User: The target is a putative Se/S carrier protein-like domain-containing protein from Thermodesulfatator: MKVILLFPSIHYVLKAEKILKKEGVNLDLVPVPKEISSDCGMALEIKKDDLPLALKTLASKNLKPSSCQEKTPQGYQEVIL

The starting binder is an antibody Fv: VH: EVQLVESGGVLVKPGGSLKLSCAASGFDLNDYFISWVRQTPEKRLEWVATIFARVNVTYYTDDVKGRFTVSRDNARNNLFLQMSHLRSEDTGIYYCSRATDELALDFWGRGTTLTVSS VL: DIQMTQSPTSLSVSVGETVTITCRISENTENFLAWYQQKEGKSPQLLVYAASNLEDGVPSRFSGSGSGTQYSLKINSLQSEDFGNYYCQHYLNFPATFGGGTKVEIK

A model of the two together, with the target as the first chain:
């Protein structure tokens, strides 16, 4: 089970990556899926089970995703934060 | 120890094609955003393209979409700018440059000169 | 695309004078703005990143300031080696466009 964390700009994606890696969260930088946005961009992919720790860690640094999307068989669905 | 060396700039007629090279040493191209920036004869700087190879994302200025393609040769730590349908407005000095973690361009090559003229 | 207006287009100044170059931008760039210096016959070199951070090796007579949609590069007590062209660039997003440049030349 994977979730995609979206941010307002590439800068926030890169900052969030550094913060989460330092906390030991396994993550991947990925292109934003075309189903979510037609604009080119980057996002973070993590395991869904890591989402509570990821959100807590980012919040401690005054960051939050602009949206969180779950991969489902029907496509991407927003996760209520 | 960090070096970026551009090459391949020549005189080309309008409508022609050309491939520019950017050879990197002292760092792995895959770990950085690498940009192509050109300087016009009027000394304006124009951002052309940026690649982040680790994520396989490439960004292009609208002016060059469909005409220019960035590619790479991982074995040689090289980037390429493949250009087609060249116009006189493409004339300039082409730089490859490396971005910092902040995405400012902290290291620039020496440039290679492309002239598009009849 | 974010539009960048750099002023002045050129300056004619003497050694020892203080110079201010301004970059006005069509959107808030969140301080993702850089300044570059290009001396004749050379490649651009980064002076300032993130609006106000001096790149290593840049003399302290250079300073960057501003926020939102207006940023400035200041050269205190200009030296003979400071003549050349200066460019701002935003890198909030792509396209990461440049200002039109400012030529700083000796009076």
């Amino acid at each position: 089970m994977k979730v995609i964390l979206l941010f307002p700009s590439i800068h926030y994606v890169l900052k969030a990556e550094k913060i989460l890696k330092k906390e030991g969260v396994n993550l991947d930088l990925v292109p934003v899926p075309k189903e979510i946005s037609s604009d080119c961009g980057m996002a973070l992919e993590i395991k869904k089970d890591d989402l509570p720790l990821a959100l807590k860690t980012l919040a401690s640094k005054n960051l939050k995703p602009s949206s969180c999307q779950e991969k489902t068989p029907q496509g991407y669905q927003e996760v209520i934060l | 120890e960090v070096q970026l060396v551009e090459s391949g700039g020549v005189l080309v007629k309008p409508g022609g094609s050309l491939k520019l090279s950017c050879a990197a040493s002292g760092f792995d191209l895959n770990d950085y955003f690498i940009s192509w920036v050109r300087q016009t004869p009027e000394k304006r700087l124009e951002w052309v393209a940026t690649i982040f190879a680790r994520v396989n994302v490439t960004y292009y200025t609208d002016d060059v979409k469909g005409r220019f393609t960035v590619s790479r040769d991982n074995a040689r730590n090289n980037l390429f700018l493949q250009m087609s349908h060249l116009r006189s407005e493409d004339t300039g000095i082409y730089y490859c440059s490396r971005a910092t973690d902040e995405l400012a361009l902290d290291f620039w090559g020496r440039g290679t000169t492309l002239t598009v003229s009849s | 695309d974010i539009q960048m207006t750099q002023s002045p287009t050129s300056l004619s100044v003497s050694v020892g004078e203080t110079v201010t170059i301004t970059c006005r931008i069509s959107e808030n760039t969140e301080n993702f703005l850089a300044w570059y210096q290009q001396k004749e016959g050379k490649s651009p070199q980064l002076l300032v990143y993130a609006a106000s951070n001096l790149e290593d090796g840049v003399p302290s007579r250079f300073s960057g300031s501003g926020s939102g949609t207006q940023y400035s590069l200041k050269i205190n007590s200009l030296q003979s080696e400071d003549f050349g062209n200066y460019y701002c660039q935003h890198y909030l997003n792509f396209p990461a466009t440049f200002g039109g440049g400012t030529k700083v030349e000796i009076k």

Where do they meet?

Advisor: The antibody covers a hydrophobic patch formed by target Ile10, Leu14, Leu29, Val30, Pro31 and Met42, along with nearby His11, Glu17 and Lys18. Binder residues are marked heavy or light and numbered sequentially along each chain; unmarked residues are the target's. All structures and outcomes here are computed predictions, untested by experiment.

User: The first trial puts proline in place of heavy Val57, arginine in place of light Phe32 and phenylalanine in place of light Leu92. The old residues respectively contact Pro31 and Met42, rest against His11, and graze Ser9 and His11. Does this compromise predicted binding?

Advisor: Yes, severely. No reliable pose emerges. Proline may distort its loop, or arginine may suit His11 less than an aromatic ring does.

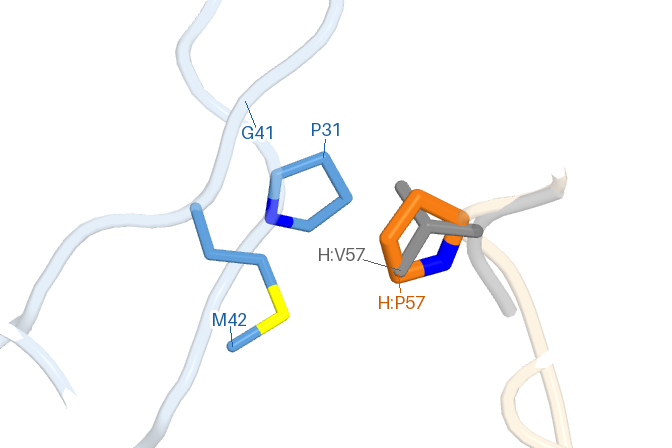
Proline (orange) in place of heavy Val57 (gray), overlaid on the earlier pose beside target Pro31, Gly41 and Met42 (blue). Here and below, any dashes link polar atoms that lie close in one sampled model; the text counts only contacts that most of the models share.

User: Heavy Arg54 forms a salt bridge with Glu17, near Lys21, while light Phe94 brushes Ile10. Are glycine and valine in their respective places likely to be harmful?

Advisor: Yes, likely very harmful. The antibody cannot be placed confidently, plausibly because the salt bridge is gone.

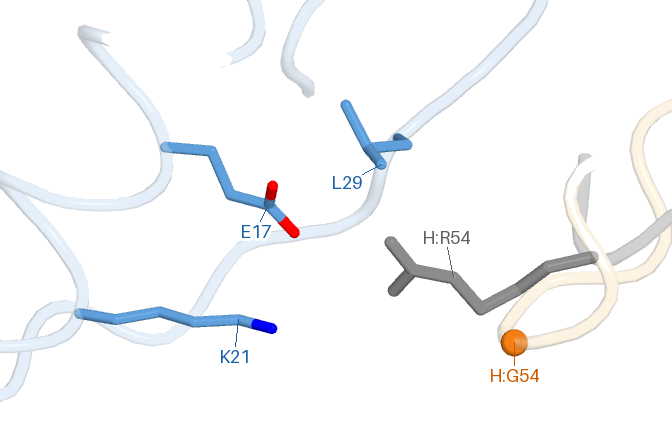
Glycine in place of heavy Arg54, with target Glu17, Lys21 and Leu29.

User: Take leucine in place of heavy Arg54 and methionine in place of heavy Leu103, which contacts Ile10, His11 and Leu14. Does that sacrifice binding strength?

Advisor: Yes, predicted strength falls sharply, and the pose is uncertain. Leucine cannot pair with Glu17, and flexible methionine may fit the target helix poorly.

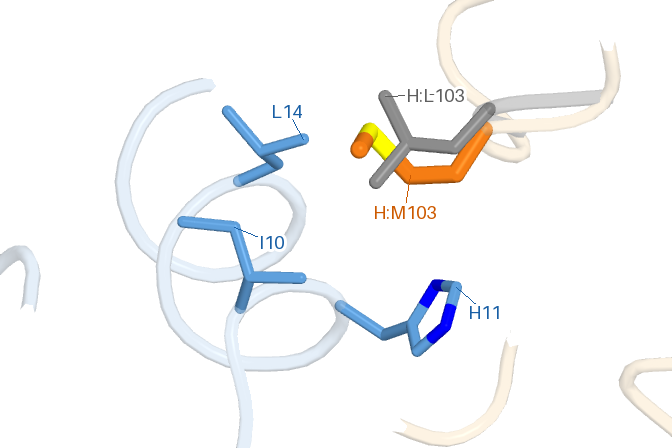
Methionine in place of heavy Leu103, with target Ile10, His11 and Leu14.

User: True or false: proline in place of heavy Phe52, which leans on Met42, plus threonine in place of heavy Arg54 would outperform the parent sequence, our best so far.

Advisor: False, it is predicted to underperform badly, with no dependable pose. Lost charge pairing or a strained backbone could be responsible.

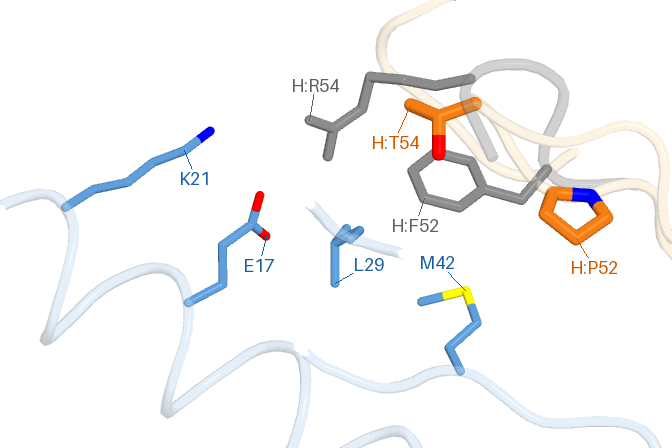
Threonine in place of heavy Arg54 and proline in place of heavy Phe52, overlaid on the earlier pose with target Glu17, Lys21, Leu29 and Met42.

User: With phenylalanine in place of heavy Leu29 and valine in place of heavy Ala53, neither steadily touching the target, is binding going to be worse?

Advisor: No, it is modelled as about equal, so the parent sequence stays. The new residues also lack steady contacts, which may explain the tolerance.

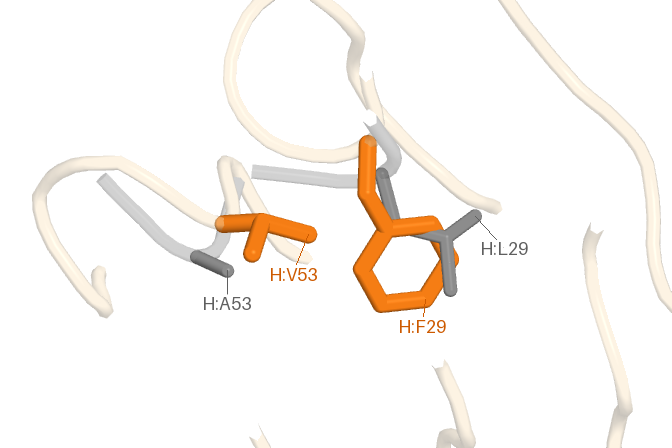
Phenylalanine in place of heavy Leu29 and valine in place of heavy Ala53, with no target residue close enough to draw.

User: Do lysine in place of heavy Arg54, the partner of Glu17, and isoleucine in place of heavy Leu103, against the helix, make a weaker or stronger binder?

Advisor: Weaker, the prediction suggests. Lysine makes no salt bridge yet remains near positive Lys21, isoleucine has no steady contact, and heavy Val55 loses Pro31. Reach and shape seem to matter beyond charge and hydrophobicity.

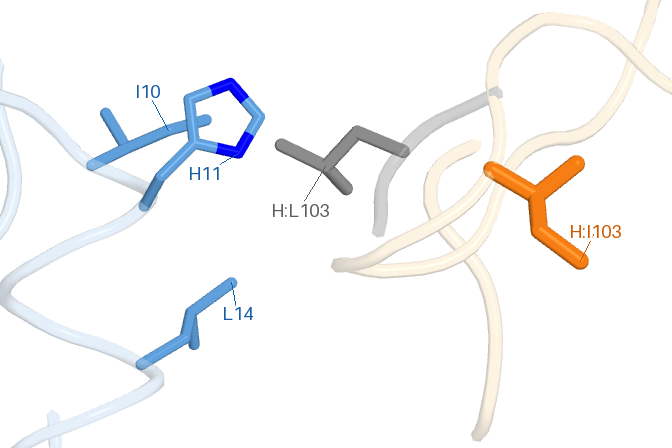
Isoleucine in place of heavy Leu103, with target Ile10, His11 and Leu14.

User: Consider isoleucine in place of heavy Tyr59, which contacts Cys40, with glutamine in place of light Leu92 and tryptophan in place of light Phe94, both marginal contacts. Does this compromise binding?

Advisor: Yes, predicted binding drops. Isoleucine keeps Cys40, glutamine skims Ser9 through His11, and tryptophan settles against Ile10. However, heavy Val55 loses Vals and neighbouring support at Val30, Pro31 and Met42, which probably outweighs that gain.

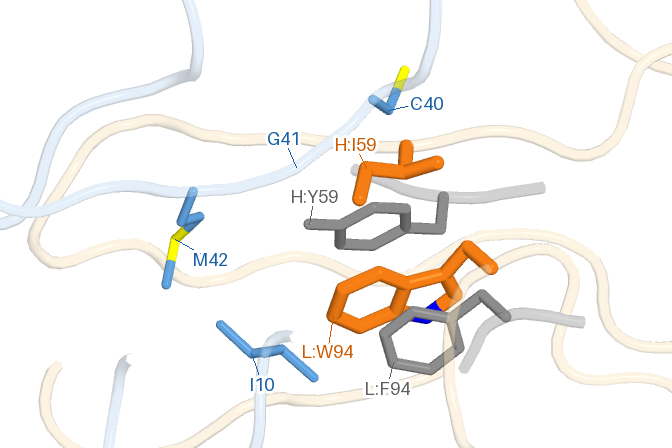
Isoleucine in place of heavy Tyr59 and tryptophan in place of light Phe94, with target Ile10, Cys40, Gly41 and Met42.

User: Are valine in place of heavy Tyr59, beside Cys40, and threonine in place of heavy Leu103, on the helix, likely to be harmful?

Advisor: Yes, likely harmful. The pose shifts: valine meets Met42, while threonine holds no steady contact. Heavy Asp101 gains His11 and Leu14, and light Leu92 gains Ser9, but heavy Phe33 loses Ile10 and Met42, and heavy Val55 loses Val30. The smaller side chains may underfill the patch.

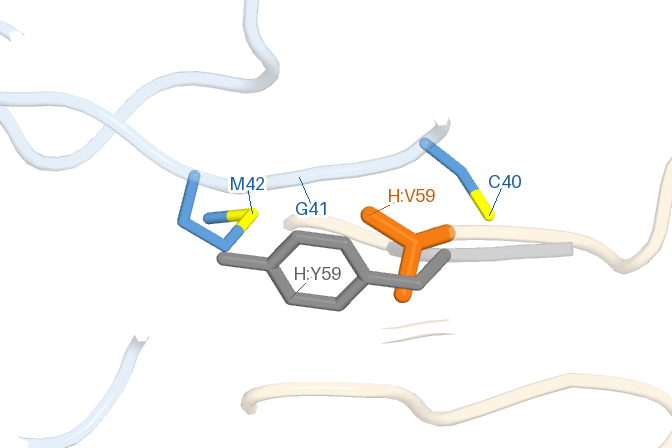
Valine in place of heavy Tyr59, with the old binder overlaid on the new pose near target Cys40, Gly41 and Met42.

User: Heavy Thr58 grazes Cys40, and heavy Asp101 lies against Lys18 in a salt bridge. Do valine and glutamate in their respective places sacrifice strength?

Advisor: No, computed strength is roughly preserved, and the parent sequence stays. Valine still grazes Cys40, and glutamate loses the packing but keeps the bridge, which apparently suffices.

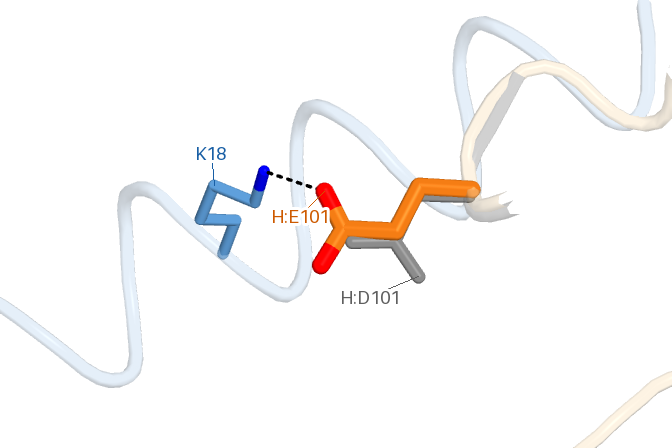
Glutamate in place of heavy Asp101, with target Lys18.

User: True or false: glutamate in place of heavy Asp101, opposite Lys18, plus lysine in place of light Asn93, which lacks steady contact, would outperform the parent sequence.

Advisor: True, it is predicted to, and both mutations are carried forward. Glutamate bridges to Lys18, the new lysine makes no steady contact, and heavy Tyr59 loses its packing against Cys40. These contacts do not explain the gain.

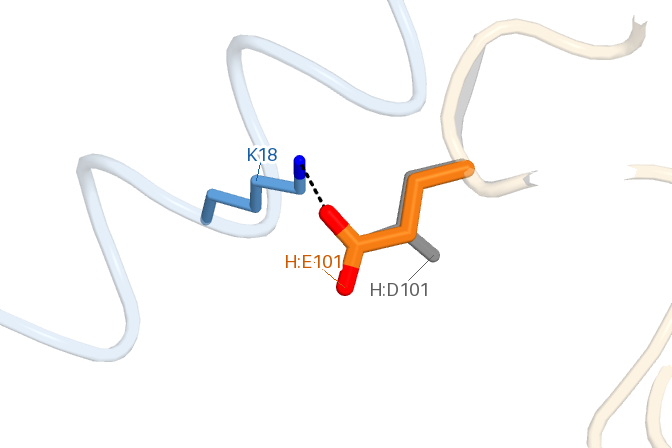
Glutamate in place of heavy Asp101, beside target Lys18.

User: With asparagine in place of heavy Thr100 and valine in place of light Thr29, neither in steady contact, is binding going to be worse?

Advisor: No, it is expected to be better, and this becomes the parent sequence. Neither replacement steadily touches the target, so the effect may be indirect, perhaps through loop shape.

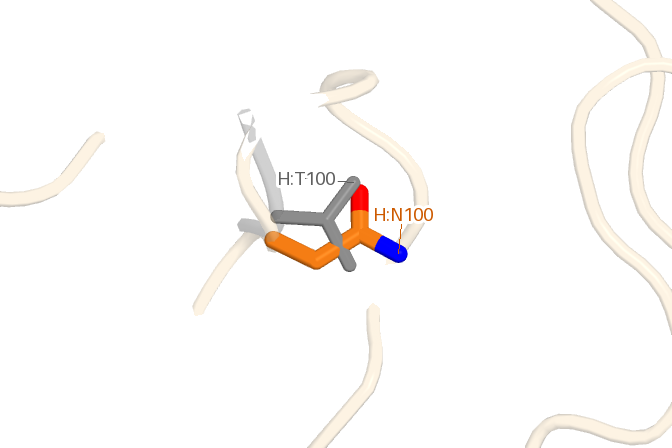
Asparagine in place of heavy Thr100, with no target residue close enough to draw.

User: Heavy Phe33 contacts Ile10, Leu14 and Met42; heavy Val55 covers Leu29 through Pro31 and Met42; heavy Leu103 now meets His11 and Leu14. Do tyrosine, methionine and phenylalanine in their respective places make a weaker or stronger partner?

Advisor: Much weaker, by prediction, with no trustworthy pose. All three side chains grow, so crowding is plausible, though none can be singled out.

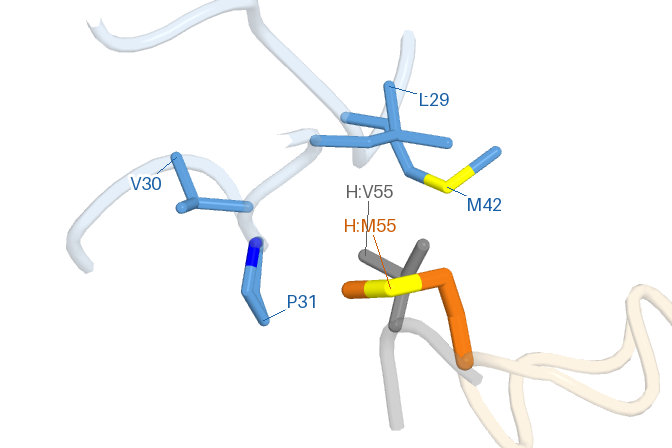
Methionine in place of heavy Val55, with target Leu29, Val30, Pro31 and Met42.

User: This trial has alanine in place of heavy Phe52, tyrosine in place of light Phe32 and serine in place of light Leu92. The old residues respectively touch Met42, touch His11, and skim Ser9 and His11. Does it compromise binding?

Advisor: No, it is a predicted improvement, and all three join the parent sequence. Alanine still reaches Met42, tyrosine rests on His11, serine brushes His11, and heavy Arg54 gains contact with target Leu29. Removing bulk may let the heavy loop settle closer, but no mutation is isolated.

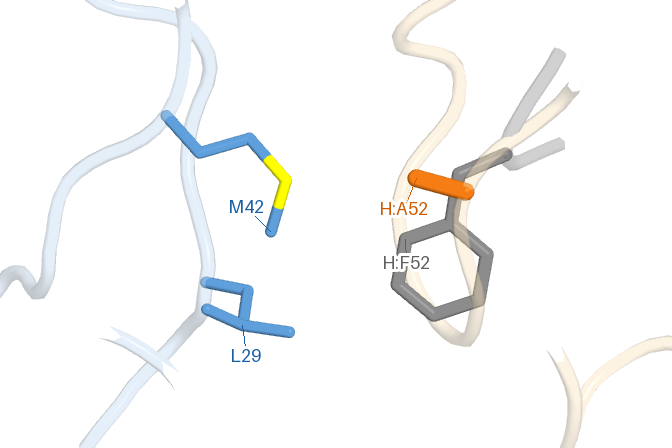
Alanine in place of heavy Phe52, with target Leu29 and Met42.

User: Are glycine in place of heavy Asn56, which lacks steady contact, and phenylalanine in place of light Tyr32, against His11, likely to be harmful?

Advisor: Yes, likely harmful. Glycine makes no steady contact and phenylalanine keeps His11. Light Glu30 gains a hydrogen bond to Tyr12, but heavy Arg54 loses target Leu29. A looser loop or the missing hydroxyl could be the cause.

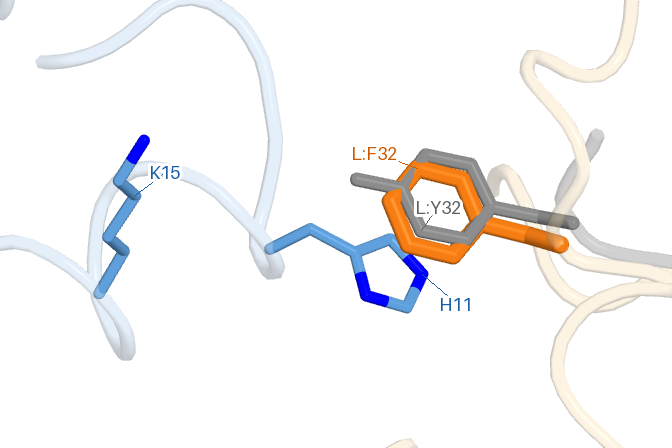
Phenylalanine in place of light Tyr32, with target His11 and Lys15.

User: Heavy Arg54 pairs with Glu17 and touches target Leu29; heavy Tyr59 now contacts Ile10 and hydrogen-bonds to the Cys40 backbone; heavy Glu101 pairs with Lys18. Do tyrosine, methionine and tyrosine in their respective places sacrifice strength?

Advisor: Yes, much predicted strength is sacrificed, and no convincing pose remains. Removing two salt bridges and a hydrogen bond together is the likely reason.

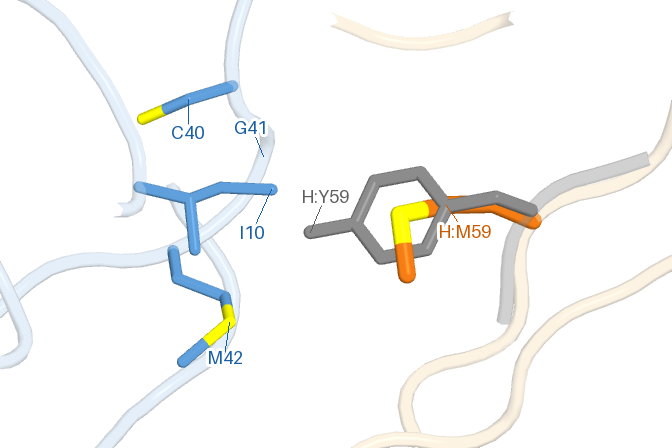
Methionine in place of heavy Tyr59, overlaid on the earlier pose with target Ile10, Cys40, Gly41 and Met42.

User: Which design is best overall?

Advisor: The one carrying heavy Ala52, Asn100 and Glu101 with light Val29, Tyr32, Ser92 and Lys93. It is predicted to bind far better than the start, with a confidently modelled interface.

Its sequence is: VH: EVQLVESGGVLVKPGGSLKLSCAASGFDLNDYFISWVRQTPEKRLEWVATIAARVNVTYYTDDVKGRFTVSRDNARNNLFLQMSHLRSEDTGIYYCSRANEELALDFWGRGTTLTVSS VL: DIQMTQSPTSLSVSVGETVTITCRISENVENYLAWYQQKEGKSPQLLVYAASNLEDGVPSRFSGSGSGTQYSLKINSLQSEDFGNYYCQHYSKFPATFGGGTKVEIK

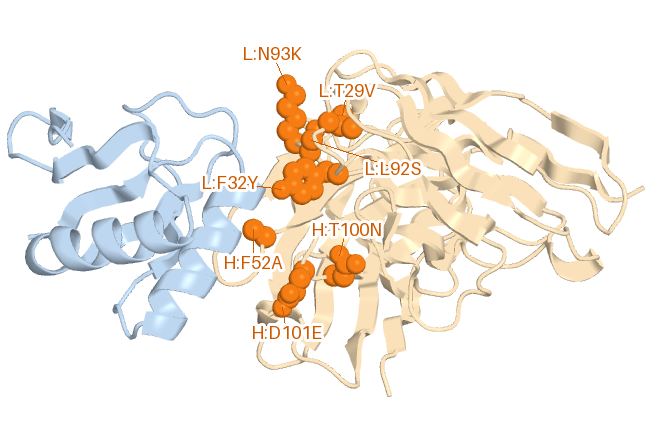
The whole final complex, with the target pale blue, the binder pale orange and side chains that differ from the start as orange spheres.

User: What does this target want from a binder?

Advisor: The predictions favor closely fitted hydrophobic side chains: heavy Phe33 and Leu103 against the helix, and heavy Val55 and Val57 against the strands, with alanine sufficient at heavy position 52. Around them, they favor heavy Arg54 opposite Glu17, an acidic residue at heavy position 101 opposite Lys18, and heavy Tyr59 reaching the Cys40 backbone. Aromatic light Tyr32 and Tyr91 hold His11, while light Phe94 meets Ile10.

They disfavor replacing heavy Arg54, Tyr59 or Leu103, putting proline at heavy position 52 or 57, and enlarging several central side chains together. Each warning comes from combined mutations, so individual blame remains an inference.